# Nanobody swaps against a DUF4911 domain-containing protein

The target is a DUF4911 domain-containing protein from Desulfitibacter.

Target sequence: MNFDKEISILVKVATSEIDFLNKILEGYEGTALVTTENPQEGLVRLYTALSMKTMLLELLQKLPREVKVIDITE

Starting nanobody, numbered sequentially along the chain: QVQLVESGGGLVQAGGSLRLSCAASGFTGIIGAMGWYRQAPGKEREFVAAINRFVDPTYYADSVKGRFTISRDNAKNTVYLQMNSLKPEDTAVYYCAVTESISPEPSEFYKYWGQGTQVTVSS

Co-folded model of the target and the binder:
Amino acid sequence: MNFDKEISILVKVATSEIDFLNKILEGYEGTALVTTENPQEGLVRLYTALSMKTMLLELLQKLPREVKVIDITE
Amino acid sequence: QVQLVESGGGLVQAGGSLRLSCAASGFTGIIGAMGWYRQAPGKEREFVAAINRFVDPTYYADSVKGRFTISRDNAKNTVYLQMNSLKPEDTAVYYCAVTESISPEPSEFYKYWGQGTQVTVSS
């Protein structure tokens, strides 16, 4: 298994929370690239390295916001 | 239909132990976290413990730290609460709760709740 492999995590948040999510992840520079895939549905895709998967998920679960994990593409 | 079934409640002497189980069924989406809340007569429902589906950190109310242990079996969509060194103030109805959010707090994220199981700790 190549731990440097790029993966993506698709999450769903309330549309009003997209900017919050972007700003939080911007503050953790180098953890993930954030792309708003469907702003009307609150769908945001996070690109990261496989080796960073657990750290990213731990960051998300500590947010004071509802964040639903829709899919993890490895 | 989503169902949460708690089991393992009962009457126990102070200092004793109980193990609660909660099985989720009928769920079509991804469970983000599962947790336990409790409510004693005349009090607000309070958080007890929670566990995330994706990562291992567990969360406990200060009043139960060191005495209660939450664990999960993701294959069965089941969460367990091992309750040791029980005290009379632990007497309450214990509710299992499930959220689709990866964040296991606060209680407003939990959209699915069980019917509750009574735990009674006698002196």

All structures and binding effects here are computed, not measured.

## CDR2 and the target helix

Trial 1 swaps P to Y at position 57 of the binder. Carrying this swap, the binder is predicted to attach more firmly. The proline in CDR2 only grazes target Q61, whereas tyrosine lies against E58, Q61 and K62 on the target helix. Its broad ring probably helps by covering the carbon stretches of those long polar side chains. This becomes the current lead.

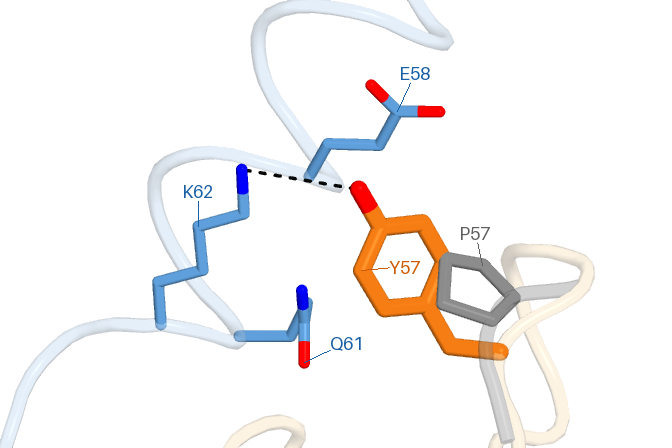
P to Y at binder position 57 beside target E58, Q61 and K62, with the old side chain gray, the new one orange and target residues blue. Only one of the repeated predictions is pictured each time, with dashes for its possible hydrogen bonds; some don't hold up in repeat predictions, and the text doesn't count them.

Trial 2 swaps V to W at position 55. Predicted binding deteriorates sharply. The valine rests against target L57, E58 and Q61, and with tryptophan there is no reliable model of the complex. A likely reading is that the bulky indole cannot fit so close to the helix. Valine stays.

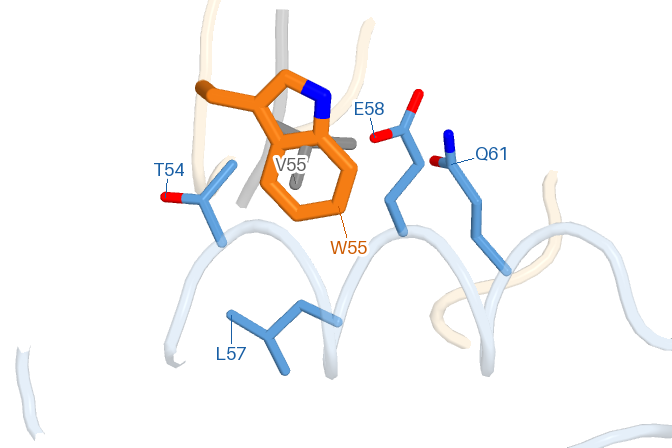
V to W at binder position 55, with target T54, L57, E58 and Q61.

## CDR3 and the edge of the target strand

Trial 3 swaps I to W at position 102. Once this is in the sequence, affinity is expected to be far lower. Binder I102 nestles among target L57, L60, Q61, V67 and V69, and its backbone hydrogen bonds to that of V67. The tryptophan variant has no dependable placement, which suggests that this mostly hydrophobic pocket has too little room for it. Isoleucine stays.

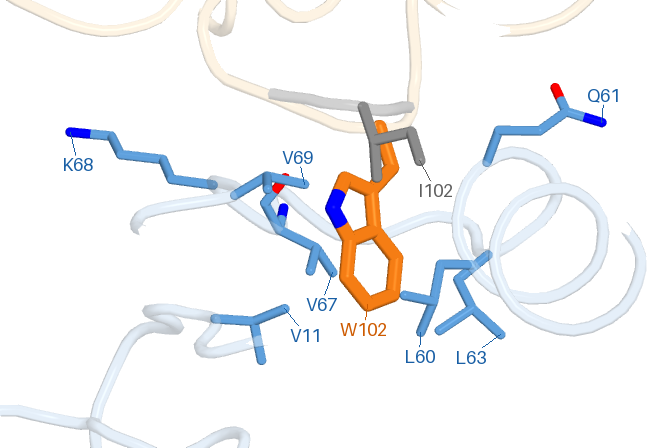
I to W at binder position 102, overlaid on the earlier design's pose, with target L60, Q61, V67 and V69.

Trial 4 swaps S to L at position 101. With leucine, the binder is predicted to hold much less firmly. The serine touches target E66 and hydrogen bonds to the backbone of V67, while the variant cannot be placed with confidence. Leucine is larger and has no hydroxyl, and either difference could matter beside the target backbone. The swap is dropped.

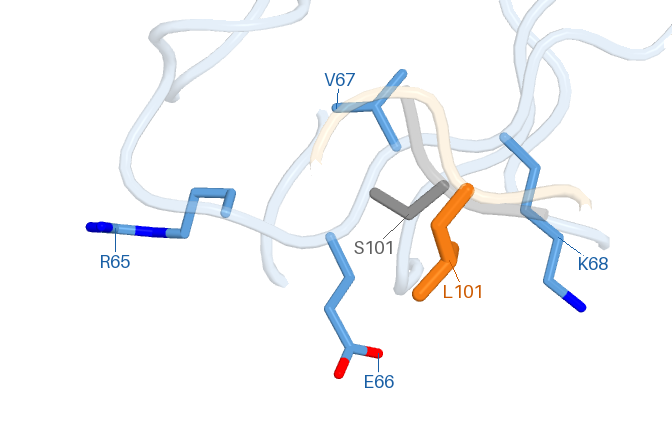
S to L at binder position 101, with target R65, E66, V67 and K68.

Trial 5 swaps S to N at the same position. Modelled binding again falls steeply. Asparagine touches and hydrogen bonds to target E66, but the bond to the V67 backbone goes, as does the one from binder S103 to the backbone of target L63. Polarity alone is apparently not enough, and serine's small size may be what lets the loop settle. S101 is kept.

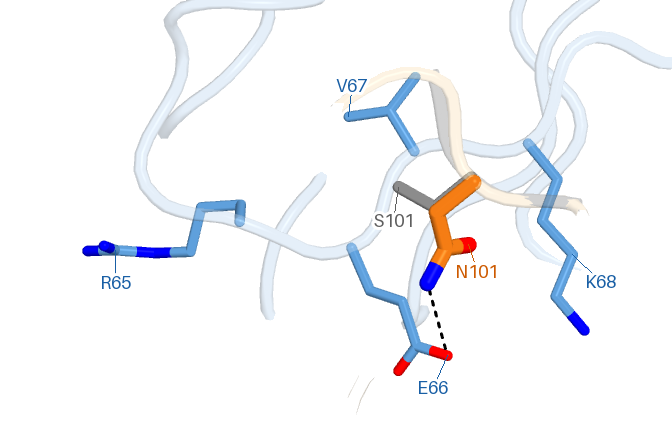
S to N at binder position 101, with target R65, E66, V67 and K68.

## CDR1 and the loops around the pocket

Trial 6 swaps I to L at position 30 and S to N at position 103. With both in place, computed affinity is higher. In CDR1, the isoleucine only skims target V69, I70 and D71, while leucine sits properly against V69 and I70. In CDR3, N103 keeps serine's contact with target Q61 and its hydrogen bond to the L63 backbone, but not the bond to the Q61 backbone. Binder K111 also loses a salt bridge to target E66.

Better hydrophobic contact with the strand is a plausible source of the gain, though neither swap is tested alone. Both go into the current lead.

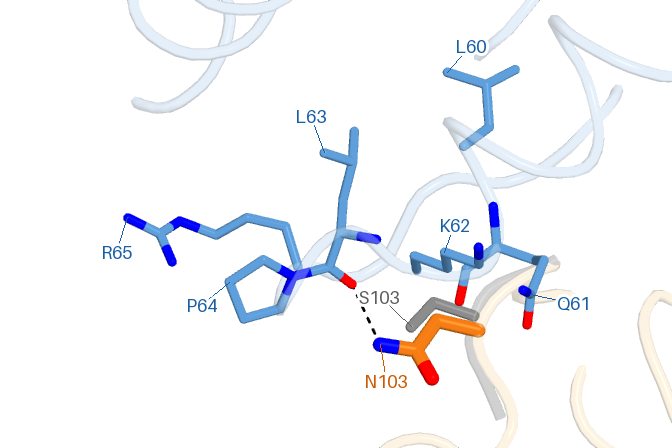
S to N at binder position 103, with target Q61, K62, L63 and P64.

Trial 7 swaps L to P at position 30, Y to F at 59, P to V at 104 and F to L at 109. Carrying these, the binder is expected to attach far less firmly. Binder P30 retains target I70 but loses V69. F59 lacks the hydroxyl of Y59 and loses its hydrogen bond to target Q61, and V104 gives up proline's faint touch on that residue. L109 reaches only target E66, where phenylalanine also covers R65, and binder N103 slips off Q61. The interface thins in several places, so no single swap can be blamed. None is kept.

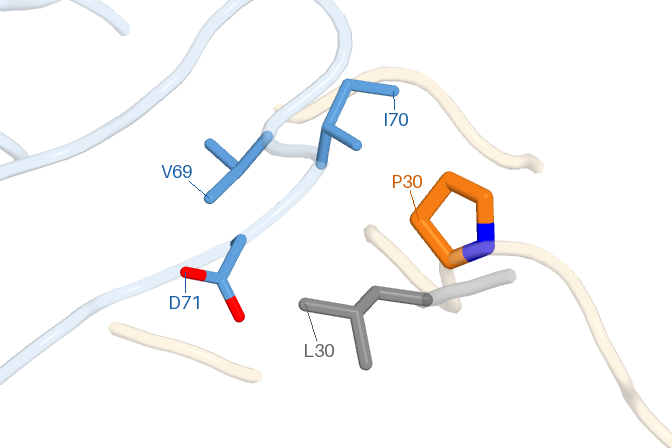
L to P at binder position 30, with target V69, I70 and D71.

Trial 8 swaps I to N at position 102 and N to W at 103. Predicted binding worsens greatly, and no trustworthy complex emerges. The first swap would put a polar amide in the hydrophobic pocket, and the second a large ring where asparagine touches target Q61 and bonds to the L63 backbone. Either could be responsible, and the current lead stands.

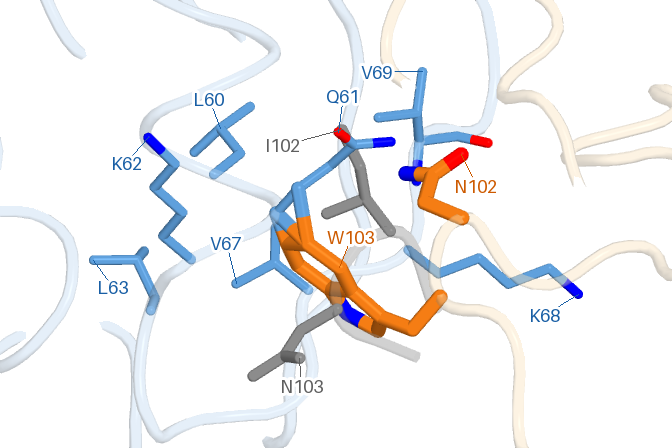
I to N at binder position 102 and N to W at 103, with target L60, Q61, L63, V67 and V69.

## The charged patch at target E66 and K68

Trial 9 swaps E to D at position 100. Once aspartate is in, affinity is predicted to be lower. Both acids lie against target K68 and form a salt bridge with it, but the shorter one also sits near the negative charge of target E66. That repulsion may explain the loss, even though binder K111 regains its salt bridge to E66. Glutamate stays.

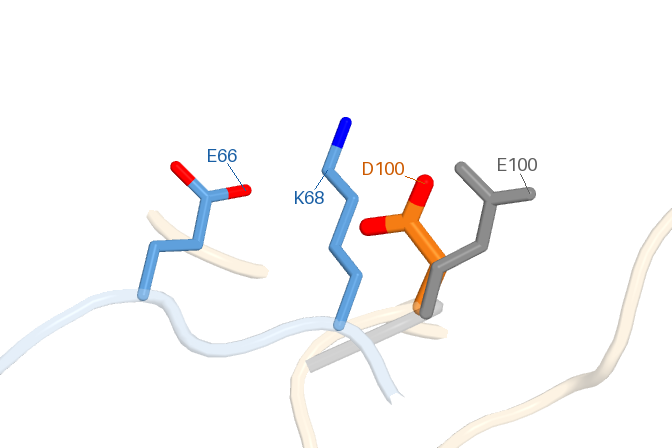
E to D at binder position 100, with target E66 and K68.

## The helix face and its surroundings

Trial 10 swaps F to Y at position 54, Y to R at 57, S to D at 101 and I to Y at 102. With this set, the modelled hold is much weaker, and the binder has no reliable position on the target. In the current lead, binder F54 covers target L57, V69 and I72, and binder Y57 lies along target E58 and Q61. The swaps would add a hydroxyl to that hydrophobic patch, replace a ring with a charge, put an acid beside target E66 and crowd the pocket that holds binder I102. Their effects cannot be separated, and all are dropped.

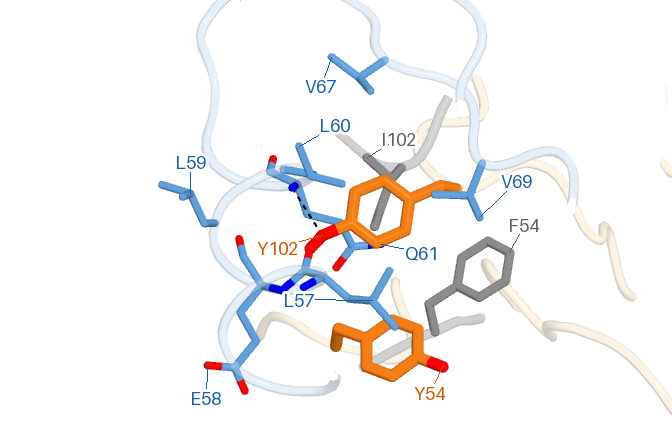
F to Y at binder position 54 and I to Y at 102, with target L57, L60, Q61, V67 and V69.

Trial 11 swaps R to S at position 53, V to L at 55, Y to T at 57 and S to E at 107. Computed binding improves. Binder V55 touches only target L57 and E58 in the current lead, and leucine extends this to Q61. Binder T57 gives up tyrosine's contact with E58 but stays against Q61 and hydrogen bonds to it. Binder N52 gains a hydrogen bond to Q61 too, while F54 loses touch with target L57. Positions 53 and 107 make no lasting contact before or after.

The closer engagement of Q61 may be what helps, but the credit belongs to the group. This becomes the current lead.

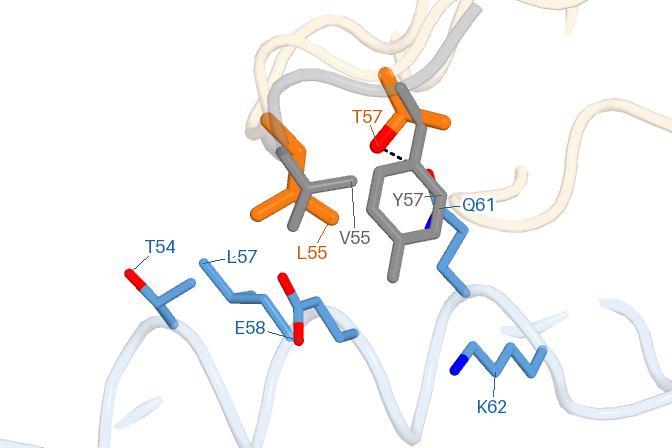
V to L at binder position 55 and Y to T at 57, with target L57, E58, Q61 and K62.

Trial 12 swaps E to L at position 105 in CDR3. With it in the sequence, expected affinity is about the same. Neither side chain makes steady contact with the target, which probably explains why removing a charge matters so little. The current lead keeps E105.

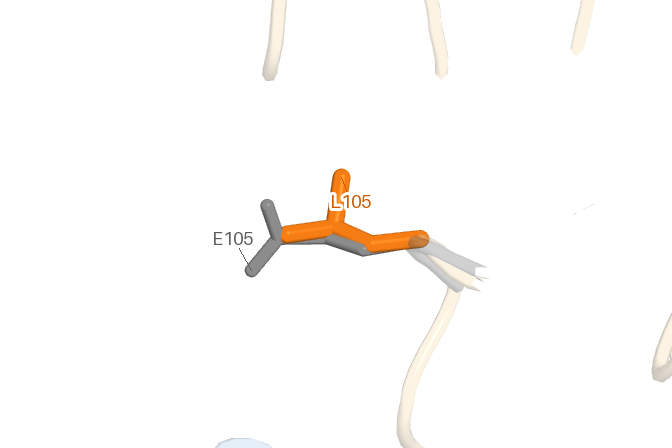
E to L at binder position 105, with no target residue near enough to draw.

Trial 13 swaps L to P at position 55. Carrying proline, the binder is predicted to attach far more weakly. Leucine spans target L57, E58 and Q61, whereas the variant yields no credible pose. Proline has less reach and restricts the backbone, so it may distort CDR2. Leucine stays.

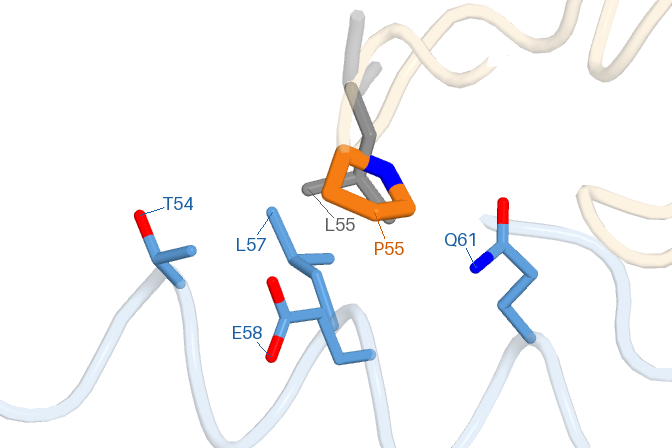
L to P at binder position 55, overlaid on the earlier design's pose, with target T54, L57, E58 and Q61.

Trial 14 swaps L to E at position 55 and S to N at 101. Modelled binding deteriorates badly. Binder E55 touches only target L57, and binder T57 loses both its contact and its hydrogen bond with target Q61. N101 still touches target E66 and here bonds to the V67 backbone. An acid near target E58 could be repelled, but N101 alone is already costly in trial 5, so the glutamate's share is uncertain. Neither is kept.

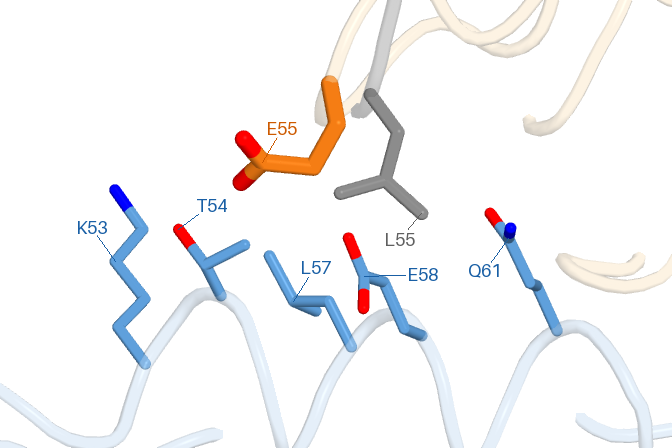
L to E at binder position 55, with target T54, L57, E58 and Q61.

Trial 15 swaps L to N at position 55 alone. Once it is in, predicted affinity is lower. Asparagine hydrogen bonds to target Q61 but gives up leucine's snug fit against L57, E58 and Q61, and binder T57 no longer rests on Q61. Since the two side chains are similar in size, this suggests that nonpolar contact is worth more here than a hydrogen bond. L55 remains.

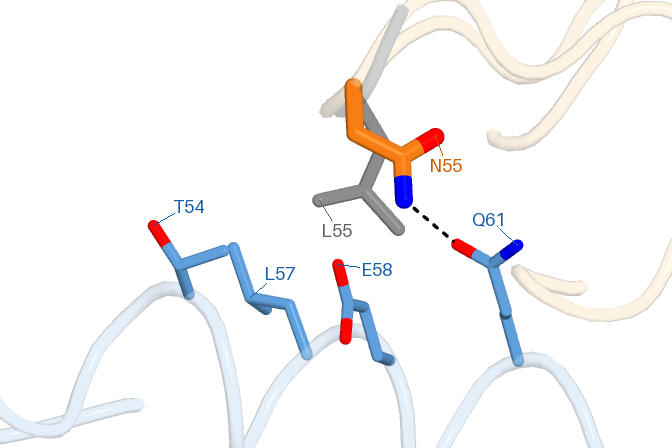
N in place of L at binder position 55, with target T54, L57, E58 and Q61.

## The hydrophobic contacts along the strand

Trial 16 swaps L to Q at position 30, L to F at 55, I to T at 102 and K to N at 111. Carrying them, the binder is expected to hold far less firmly, and its placement is uncertain. Q30 and T102 would bring polar groups to hydrophobic contacts that include target V69, and F55 would add bulk against the helix. K111 only brushes target E66 to begin with. The cause cannot be narrowed to one swap, and the current lead stands.

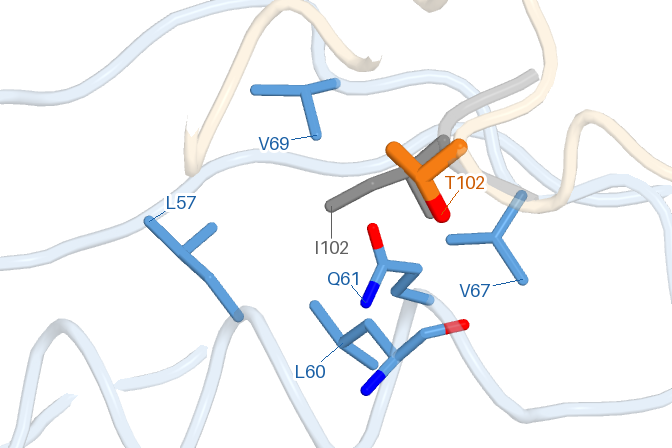
I to T at binder position 102, overlaid on the earlier design's pose, with target L57, L60, Q61, V67 and V69.

Trial 17 swaps L to M at position 30. Predicted binding remains comparable. Methionine keeps the contact with target V69 but loses I70, so another flexible hydrophobic side chain seems to serve about as well. Leucine is retained.

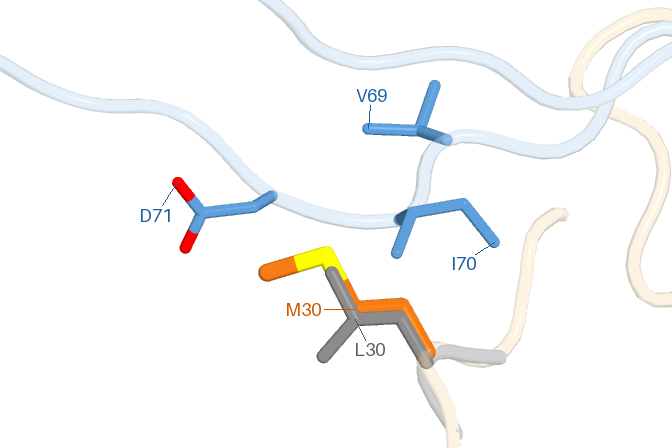
L to M at binder position 30, with target V69, I70 and D71.

## What the target wants from a binder

The best design overall comes from trial 11, with a confidently modelled interface and far better predicted binding than the start. It carries I to L at position 30, R to S at 53, V to L at 55, P to T at 57, S to N at 103 and S to E at 107.

Final sequence: QVQLVESGGGLVQAGGSLRLSCAASGFTGLIGAMGWYRQAPGKEREFVAAINSFLDTTYYADSVKGRFTISRDNAKNTVYLQMNSLKPEDTAVYYCAVTESINPEPEEFYKYWGQGTQVTVSS

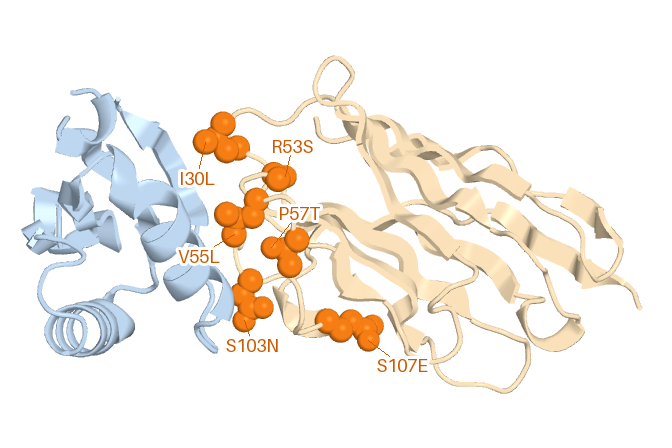
The final complex, with the target pale blue, the binder pale orange and side chains that differ from the start as orange spheres.

The predictions favor a hydrophobic center of carefully limited size. Binder I102 fills the pocket between the target's helix and strand and pairs with the backbone of target V67. Position 55 suits a medium aliphatic side chain, leucine or valine, against target L57 and E58. Along the strand, binder F54 covers target V69 and I72, and position 30 accepts leucine or methionine.

Around that center, they favor polar partners for target Q61, supplied by binder N52, T57 and Y59, with N103 bonding to the backbone of target L63. They also favor a small serine at 101 and glutamate at 100 to pair with target K68. Binder F109 covers target R65 and E66, though it is never varied alone.

The swaps to avoid, by these predictions, are tryptophan at 55 or 102, proline or asparagine at 55, leucine or asparagine at 101, and aspartate at 100. Polar residues at 102 also look risky, although they appear only alongside other swaps.